The binder, an antibody Fv, covered a patch of a HEPN domain-containing protein made up of an exposed loop and the helices around it, a surface that mixes acidic side chains with leucines. The structures and binding outcomes described here all came from computation, not measurement.

Target sequence: MIEFEESVSTPESWFRQSWEMYEASKALYEVFSDREPIQSEHDNYRRVGAMKGAMLLLGLSAENALKGAFVFQSKPDLSKDRLDPKHFHKIAHDLSDVARKLDLDLTESQRDLLERLTIFVQWASKYQAPLRKSEHEKASGKMKLVYPSDYELVEDLISDLRNNSGFDETYGWPYKS

Starting binder: VH: EVKLLESGPGLVAPSESLSITCTISGFSLSKSAISWIRQPPGKGLEWLGVIYDNGNTIFNSLFKSRLSITRDNSKSQVFLEMDSLQTDDTAMYYCAKIESMPGLAYWGQGTSVTVSS VL: EIVMTQSPKFMSTSIGDRVNITCKATQNINQFLTWYQQKPGQSPQALIFLTSNRATGVPARFTGSGSGTDFTLTINNVKSEDLADYFCLQKHDTPKTFGSGTKLEIK

The predicted pose of the binder on its target:
Amino acid sequence: MIEFEESVSTPESWFRQSWEMYEASKALYEVFSDREPIQSEHDNYRRVGAMKGAMLLLGLSAENALKGAFVFQSKPDLSKDRLDPKHFHKIAHDLSDVARKLDLDLTESQRDLLERLTIFVQWASKYQAPLRKSEHEKASGKMKLVYPSDYELVEDLISDLRNNSGFDETYGWPYKS
Amino acid sequence: EVKLLESGPGLVAPSESLSITCTISGFSLSKSAISWIRQPPGKGLEWLGVIYDNGNTIFNSLFKSRLSITRDNSKSQVFLEMDSLQTDDTAMYYCAKIESMPGLAYWGQGTSVTVSS
Amino acid sequence: EIVMTQSPKFMSTSIGDRVNITCKATQNINQFLTWYQQKPGQSPQALIFLTSNRATGVPARFTGSGSGTDFTLTINNVKSEDLADYFCLQKHDTPKTFGSGTKLEIK
């Protein structure tokens, strides 16, 4: 049995969640990309909803991988049986900012992806509009998911972060490092 | 297998230009960023610049007036060009593939360039 | 540009020893420091990133510490395969700058 403290401070748990969100996103993308003609209002709702869900889950996949890397570097304080809120403020829903705090060396495609995923996670997959006009203007031309390249980029990101957060390709996750 | 291989002229006369080719295999250049680094004999490493997957470049300001980095994705090649060479440009020149962590992850074996009359 | 000064420039040590290599920056670079190992006849390889995180495949005997302007690479229980040059790199500002290097030899 894994105790709460071990679970939330162990990078493996965050990367497992990341892969689960990744695969769920792909499943929703298959619903969106169904080539059958739209024949009802609800066929359209299903496909649009699946696209928004795929966008949200892909963003959450990247976020959990970034959290896993952050936990590996900055073991959270659990003395009060909860995650320290200040620790998680450093890894808020601005994925580009988290990448900068982790000192990641991004390609331009990766930088663009994290900018778009940030918009998905913050509001665009959840709500019709953001709270501020400036957020709406920043989203112009960025509310899209590019298949298969965005999935390939997230997969590569998860693998790279995992392999530098204590994972060994031969032996898996260490019991203690 | 990720591999990078530098090839260059070996010997260059002062005031002439240098052209080095980095040939890559085992990964897609079109999805990658490549950096150039040099190491003068008996000295430390000097970062020269980077070319991103979209073709954008950033150069070390000390070299930017003489330095050009370009890419040809169809040939899986990146090119370093440097003008107006002097003897203190003698160095081992490397190309390296950038990974998000830990950055300069995969290096070529390097190619030696000597600037001498 | 930010100048990185390493010391010592040269160190001779014995198997089993503990070695400290320091790197000092002319400006605050927070924790954006990477250590590279370059074995004889090889290209550099990443060893430690973000001051203290080991790259894939790096043994636990390598540790990094520090912040701000002062950083240390520690090699515990030195082994013969640790014969190499060691370089720090700051990634805080452009141009990225390497330290002058430390040559480690085994007696």

Residues are numbered sequentially along each chain, not by an antibody scheme. Binder residues are marked heavy or light, and all others belong to the target. Each variant was built on the template, the best design up to that point, and compared with it.

Light T94G removed a CDR-L3 side chain that had no steady contact with the target. With this mutation, predicted affinity held about steady, and the template was kept. Glycine made no contact either, so the position probably contributed little.

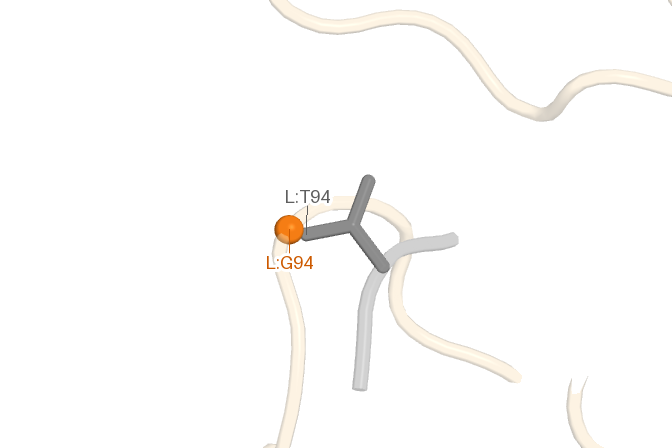
Light T94G, with no target residue near enough to draw; close-ups show the old side chain in gray, the new in orange and target residues in blue. These views use one predicted model apiece and draw its polar contacts as dashes; only those that persist from model to model count as bonds in the text.

Heavy S32Q lengthened a CDR-H1 serine that only grazed Thr107. The variant was a weaker predicted binder than the template. Glutamine grazed Thr107 too, and the contacts did not explain the loss.

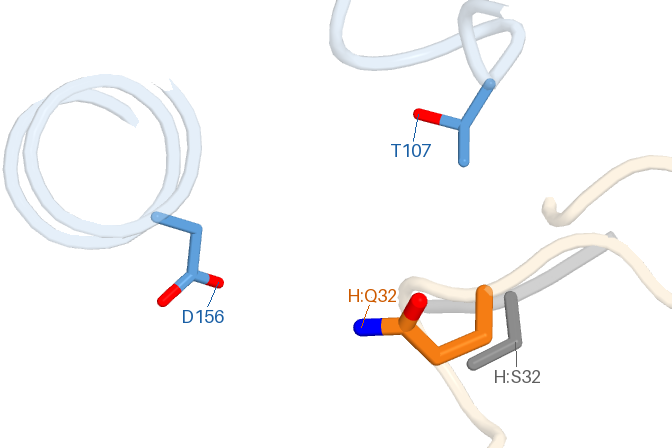
Heavy S32Q beside Thr107 and Asp156.

Heavy I98S + light L50I changed a CDR-H3 isoleucine resting on Asp105 and a CDR-L2 leucine lying against Leu102 and Asp103. The takeaway was that predicted binding deteriorated. Heavy Ser98 hardly reached Asp105, light Ile50 only brushed Gln73 and Leu102, and heavy Ser100 traded a hydrogen bond to Asp160 for one to Gln110. Looser packing at either site could have been responsible.

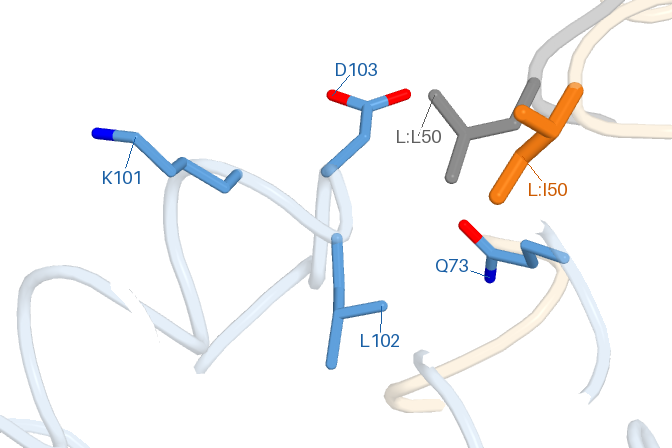
Light L50I with Gln73, Lys101, Leu102 and Asp103.

Heavy Y52I + light L50F replaced the CDR-H2 ring that leaned on Glu108, along with the same leucine over Leu102 and Asp103. The mutant was expected to bind far less avidly than the template. No reliable pose emerged. Losing the tyrosine's broad face or crowding the loop with phenylalanine may have done the damage, but the two were not separated.

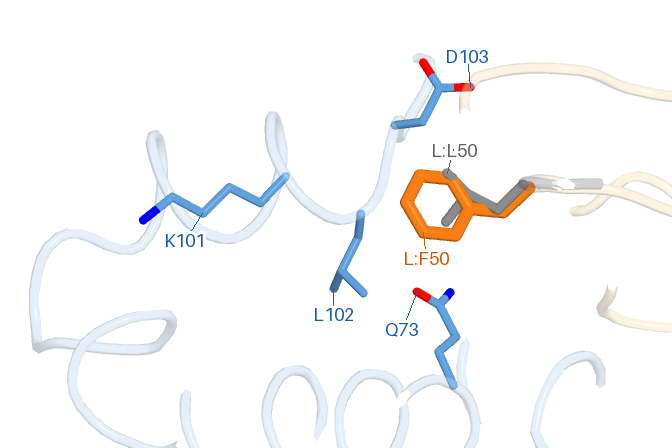
Light L50F overlaid on the template's pose, near Gln73, Leu102 and Asp103.

Heavy A33L + heavy E99D enlarged a CDR-H1 alanine at the fringe of Thr107 and shortened a CDR-H3 glutamate close to the like-charged Asp160. Computed affinity decreased relative to the template. Heavy Leu33 packed against Leu106 and Thr107, heavy Asp99 skimmed Asp105, and the salt bridge from heavy Lys31 moved from Glu152 to Asp156. Heavy Ile98 lost its packing on Asp105 and heavy Ser100 its backbone bond there, suggesting that the binder had shifted off a useful anchor.

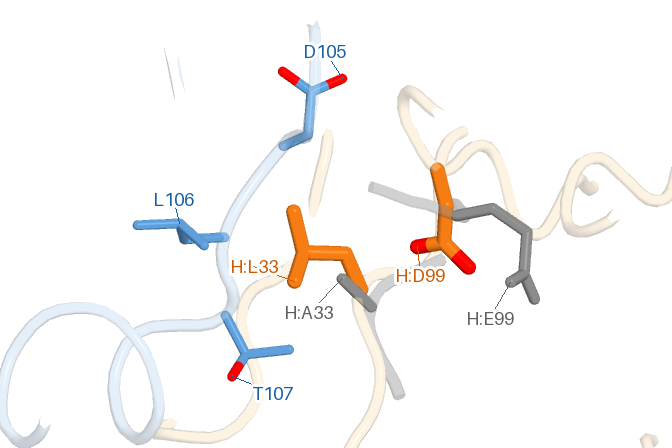
Heavy A33L + heavy E99D with Asp105, Leu106 and Thr107, the old binder overlaid on the new pose.

Heavy S100I replaced a CDR-H3 serine that hydrogen-bonded to Asp160 and paired backbone to backbone with Asp105. When the binder carried it, predicted affinity rose, and this variant became the template. Isoleucine kept the backbone pairing and nestled against Leu104, Leu106, Asp160 and Leu161. Covering these leucines was probably worth more than the lost bonds to Asp160, which water could also supply.

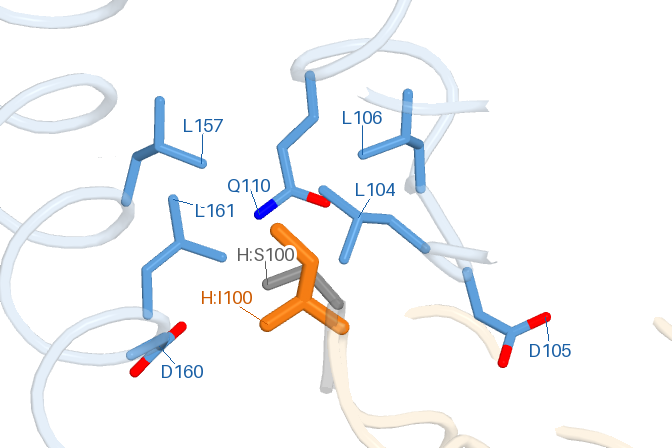
Heavy S100I among Leu104, Asp105, Leu106, Asp160 and Leu161.

Heavy N54E put a charge on a CDR-H2 residue that lay against Glu108. This variant was modelled as a weaker binder than the template. Glutamate kept the packing and added a hydrogen bond to Ser109, but heavy Asp53 now sat close to Glu108 and light Asn53 left Gln73. Repulsion among the three clustered carboxylates likely outweighed the new bond.

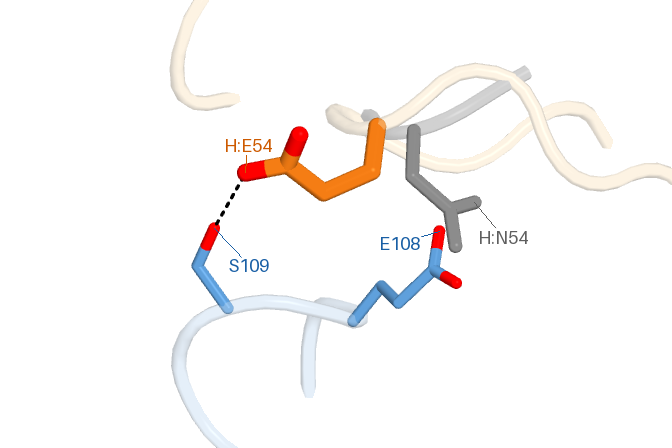
Heavy N54E next to Glu108 and Ser109.

Heavy I100K exchanged the isoleucine among Leu104, Leu106, Asp160 and Leu161 for a long, positive side chain. Here predicted binding deteriorated sharply. The complex could not be modelled with confidence. Although Asp160 was nearby, burying a charge among leucines was presumably too costly.

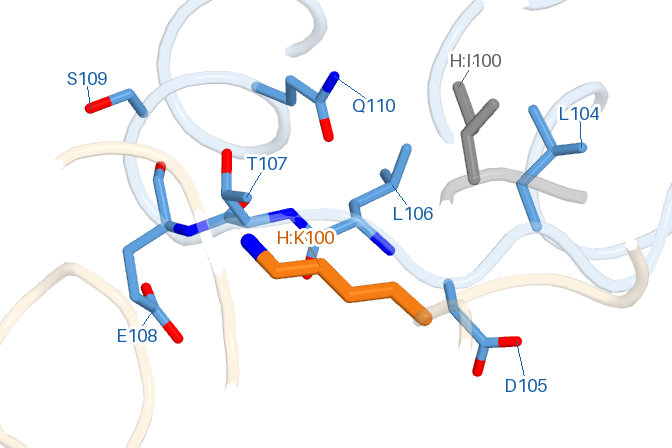
Heavy I100K overlaid on the template's pose, near Leu104, Asp105, Leu106 and Gln110.

Light K91Y replaced the CDR-L3 lysine that formed salt bridges with Asp103 and Asp105 and also packed against Asp103 and bonded to its backbone. The mutant was expected to bind much less avidly than the template. It had no dependable pose, probably because a bulky, neutral ring could not offset the charge of the two aspartates.

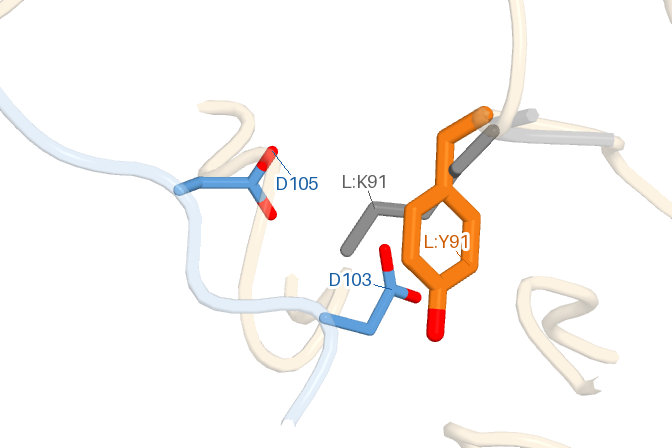
Light K91Y overlaid on the template's pose, with Asp103 and Asp105.

Light F32H swapped the CDR-L1 ring resting on Asp103 for a smaller, polar one. Computed affinity roughly matched that of the template, which stayed in place. Histidine preserved the packing and hydrogen-bonded to Asp103, perhaps gaining only as much as it cost to strip water from the two groups.

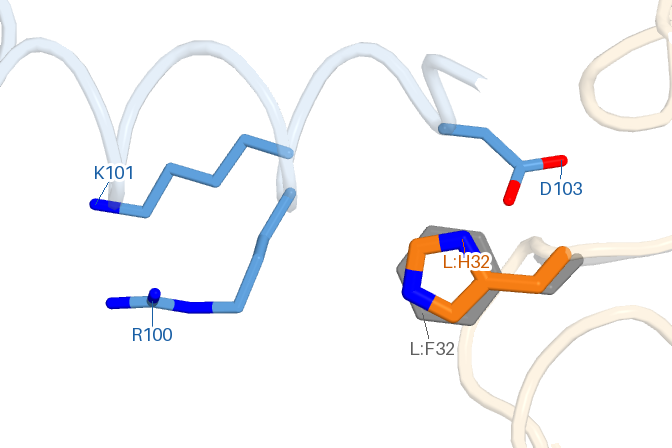
Light F32H with Arg100, Lys101 and Asp103.

Heavy G103L added a side chain to a CDR-H3 glycine in faint contact with Asp105. With leucine there, predicted affinity fell steeply. No trustworthy pose was found. The site may have lacked room, or the CDR may have needed a backbone shape that glycine adopts easily.

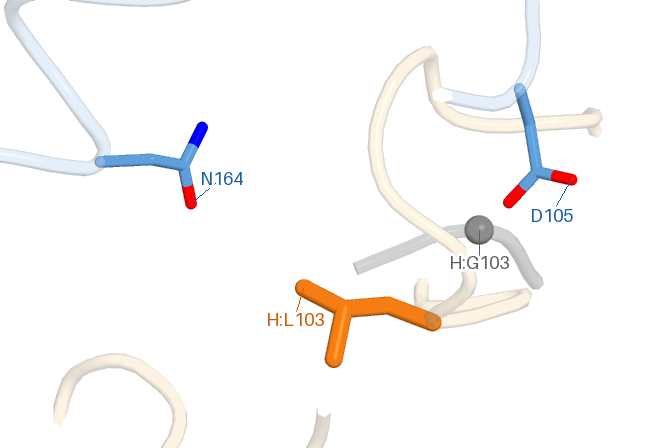
Heavy G103L overlaid on the template's pose, with Asp105 and Asn164.

Heavy I100W put the largest side chain where isoleucine met Leu104, Leu106, Asp160 and Leu161. The variant was a weaker predicted binder than the template. Tryptophan kept the Asp105 backbone bond and spread to Gln110, Leu114 and Leu157, leaving Leu161 to heavy Met101. Its wider reach suggested that the problem was fit, with a rigid ring suiting the site less well than a compact, branched chain.

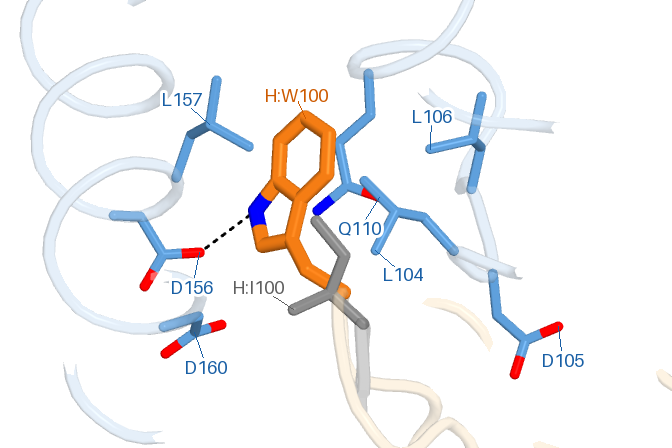
Heavy I100W with Leu104, Leu106, Gln110, Leu157 and Asp160.

Light F49I + light K91N altered a framework ring that by then only brushed Gln73, together with the lysine bridging Asp103 and Asp105. The upshot was a large drop in predicted binding. The pose became uncertain. Loss of the positive charge would fit the earlier tyrosine result, though light F49I may have contributed.

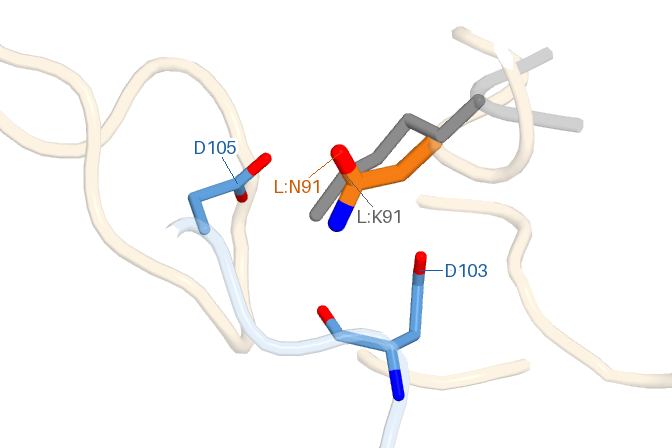
Light K91N overlaid on the template's pose, with Asp103 and Asp105.

Heavy D53Y + heavy M101L changed two residues. The CDR-H2 aspartate hydrogen-bonded to the backbone of Glu108 and Ser109 and to the serine's hydroxyl, while the CDR-H3 methionine lay against Leu104 and Asn164, its backbone bonded to the latter. The mutant was expected to bind far less avidly than the template. It yielded no convincing pose. Tyrosine probably could not reproduce the carboxylate's bonds, and branched leucine may have fitted poorly; either could account for the result.

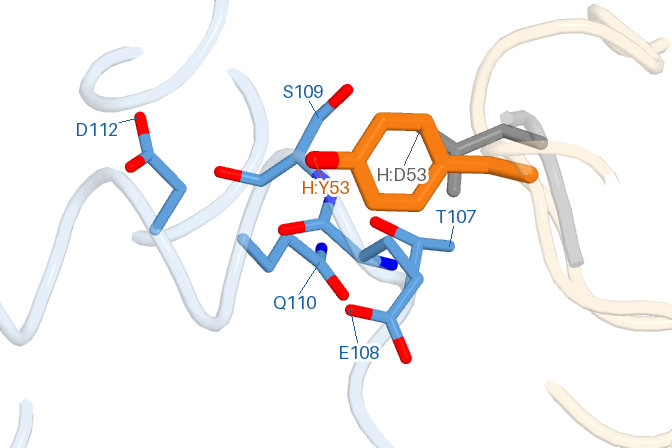
Heavy D53Y overlaid on the template's pose, near Thr107, Glu108 and Ser109.

Heavy P102I + light D93N replaced a CDR-H3 proline that skimmed Asp105 and Asn164 and a CDR-L3 aspartate with no steady contact. Computed affinity increased, and both mutations passed into the template. Heavy Ile102 packed against Asn164 and formed a backbone hydrogen bond to it, plausibly through the NH that proline lacks. Heavy Ile100 also reached Asn164, and heavy Met101 moved from Leu104 to Ala69 and Phe72, while light Leu50 left Asp103 and light Asn53 left Gln73. Light Asn93 made no steady contact, but removing a negative charge near an acidic target may have helped, so neither mutation could take sole credit.

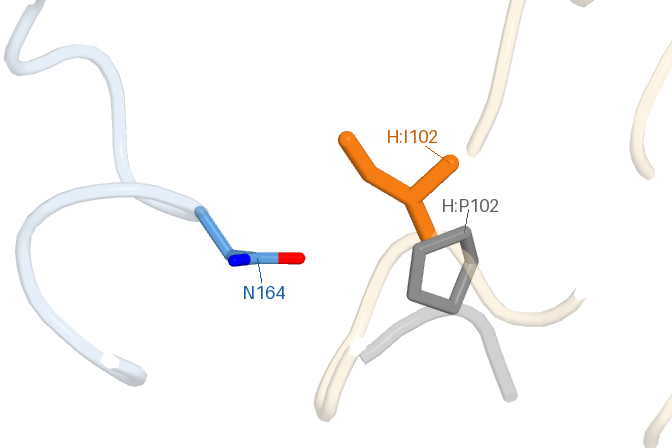
Heavy P102I beside Asn164.

Heavy D53E added one carbon to the aspartate that bonded to Glu108 and Ser109. When the binder carried it, predicted affinity fell. Glutamate kept those bonds and reached Thr107, and new links formed from heavy Gly103 to Asp105 and light Lys91 to Asp103. However, heavy Ile100 lost its packing on Asn164, and heavy Met101 and Ile102 their backbone bonds to it. The longer side chain may have nudged the binder away from that residue.

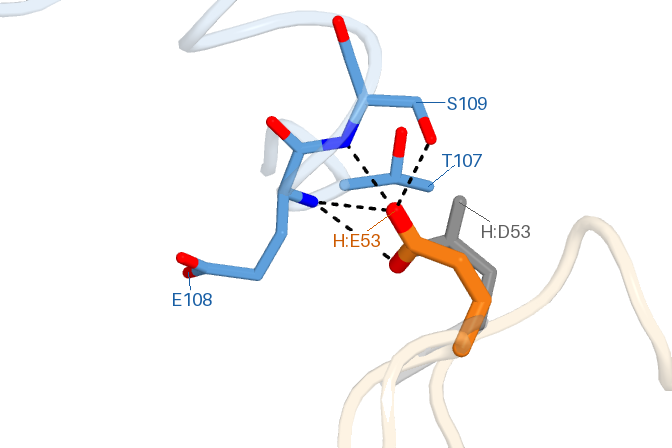
Heavy D53E with Thr107, Glu108 and Ser109.

The best design overall carried heavy S100I + heavy P102I + light D93N. It had a confidently modelled interface and was predicted to bind far better than the starting binder.

Final binder: VH: EVKLLESGPGLVAPSESLSITCTISGFSLSKSAISWIRQPPGKGLEWLGVIYDNGNTIFNSLFKSRLSITRDNSKSQVFLEMDSLQTDDTAMYYCAKIEIMIGLAYWGQGTSVTVSS VL: EIVMTQSPKFMSTSIGDRVNITCKATQNINQFLTWYQQKPGQSPQALIFLTSNRATGVPARFTGSGSGTDFTLTINNVKSEDLADYFCLQKHNTPKTFGSGTKLEIK

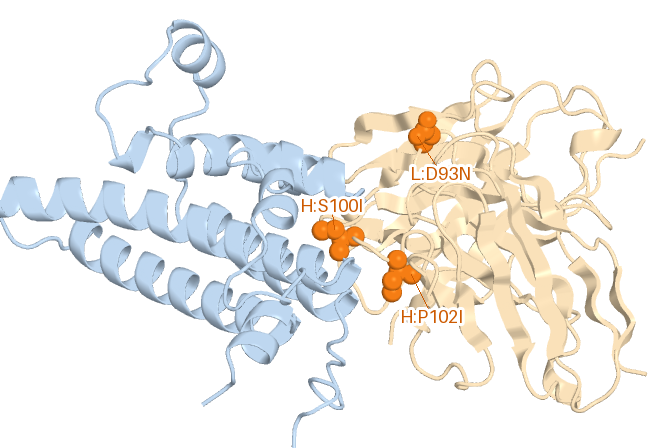
The final complex, with the target in pale blue, the binder in pale orange and the side chains changed from the start as orange spheres.

For this target, the predictions favored a hydrophobic CDR-H3 tip flanked by polar anchors. Heavy position 100 did best with a medium-sized, nonpolar side chain against Leu104, Leu106 and Leu161, its backbone paired with Asp105. Heavy Met101 covered Ala69 and Phe72 and, with heavy Ile102, held Asn164 through backbone bonds. On one flank, the predictions favored a positive lysine at light 91 for the Asp103 and Asp105 loop; on the other, a short aspartate at heavy 53 for the backbone of Glu108 and Ser109. Heavy Tyr52, heavy Ile98 and light Leu50 supplied packing that seemed worth keeping, though they were changed only in pairs. Light 32 accepted either ring tried, and light 94 tolerated glycine. The predictions argued against lysine or tryptophan at heavy 100, added bulk at heavy 32 or 103, another acid beside Glu108, and loss of the charge at light 91.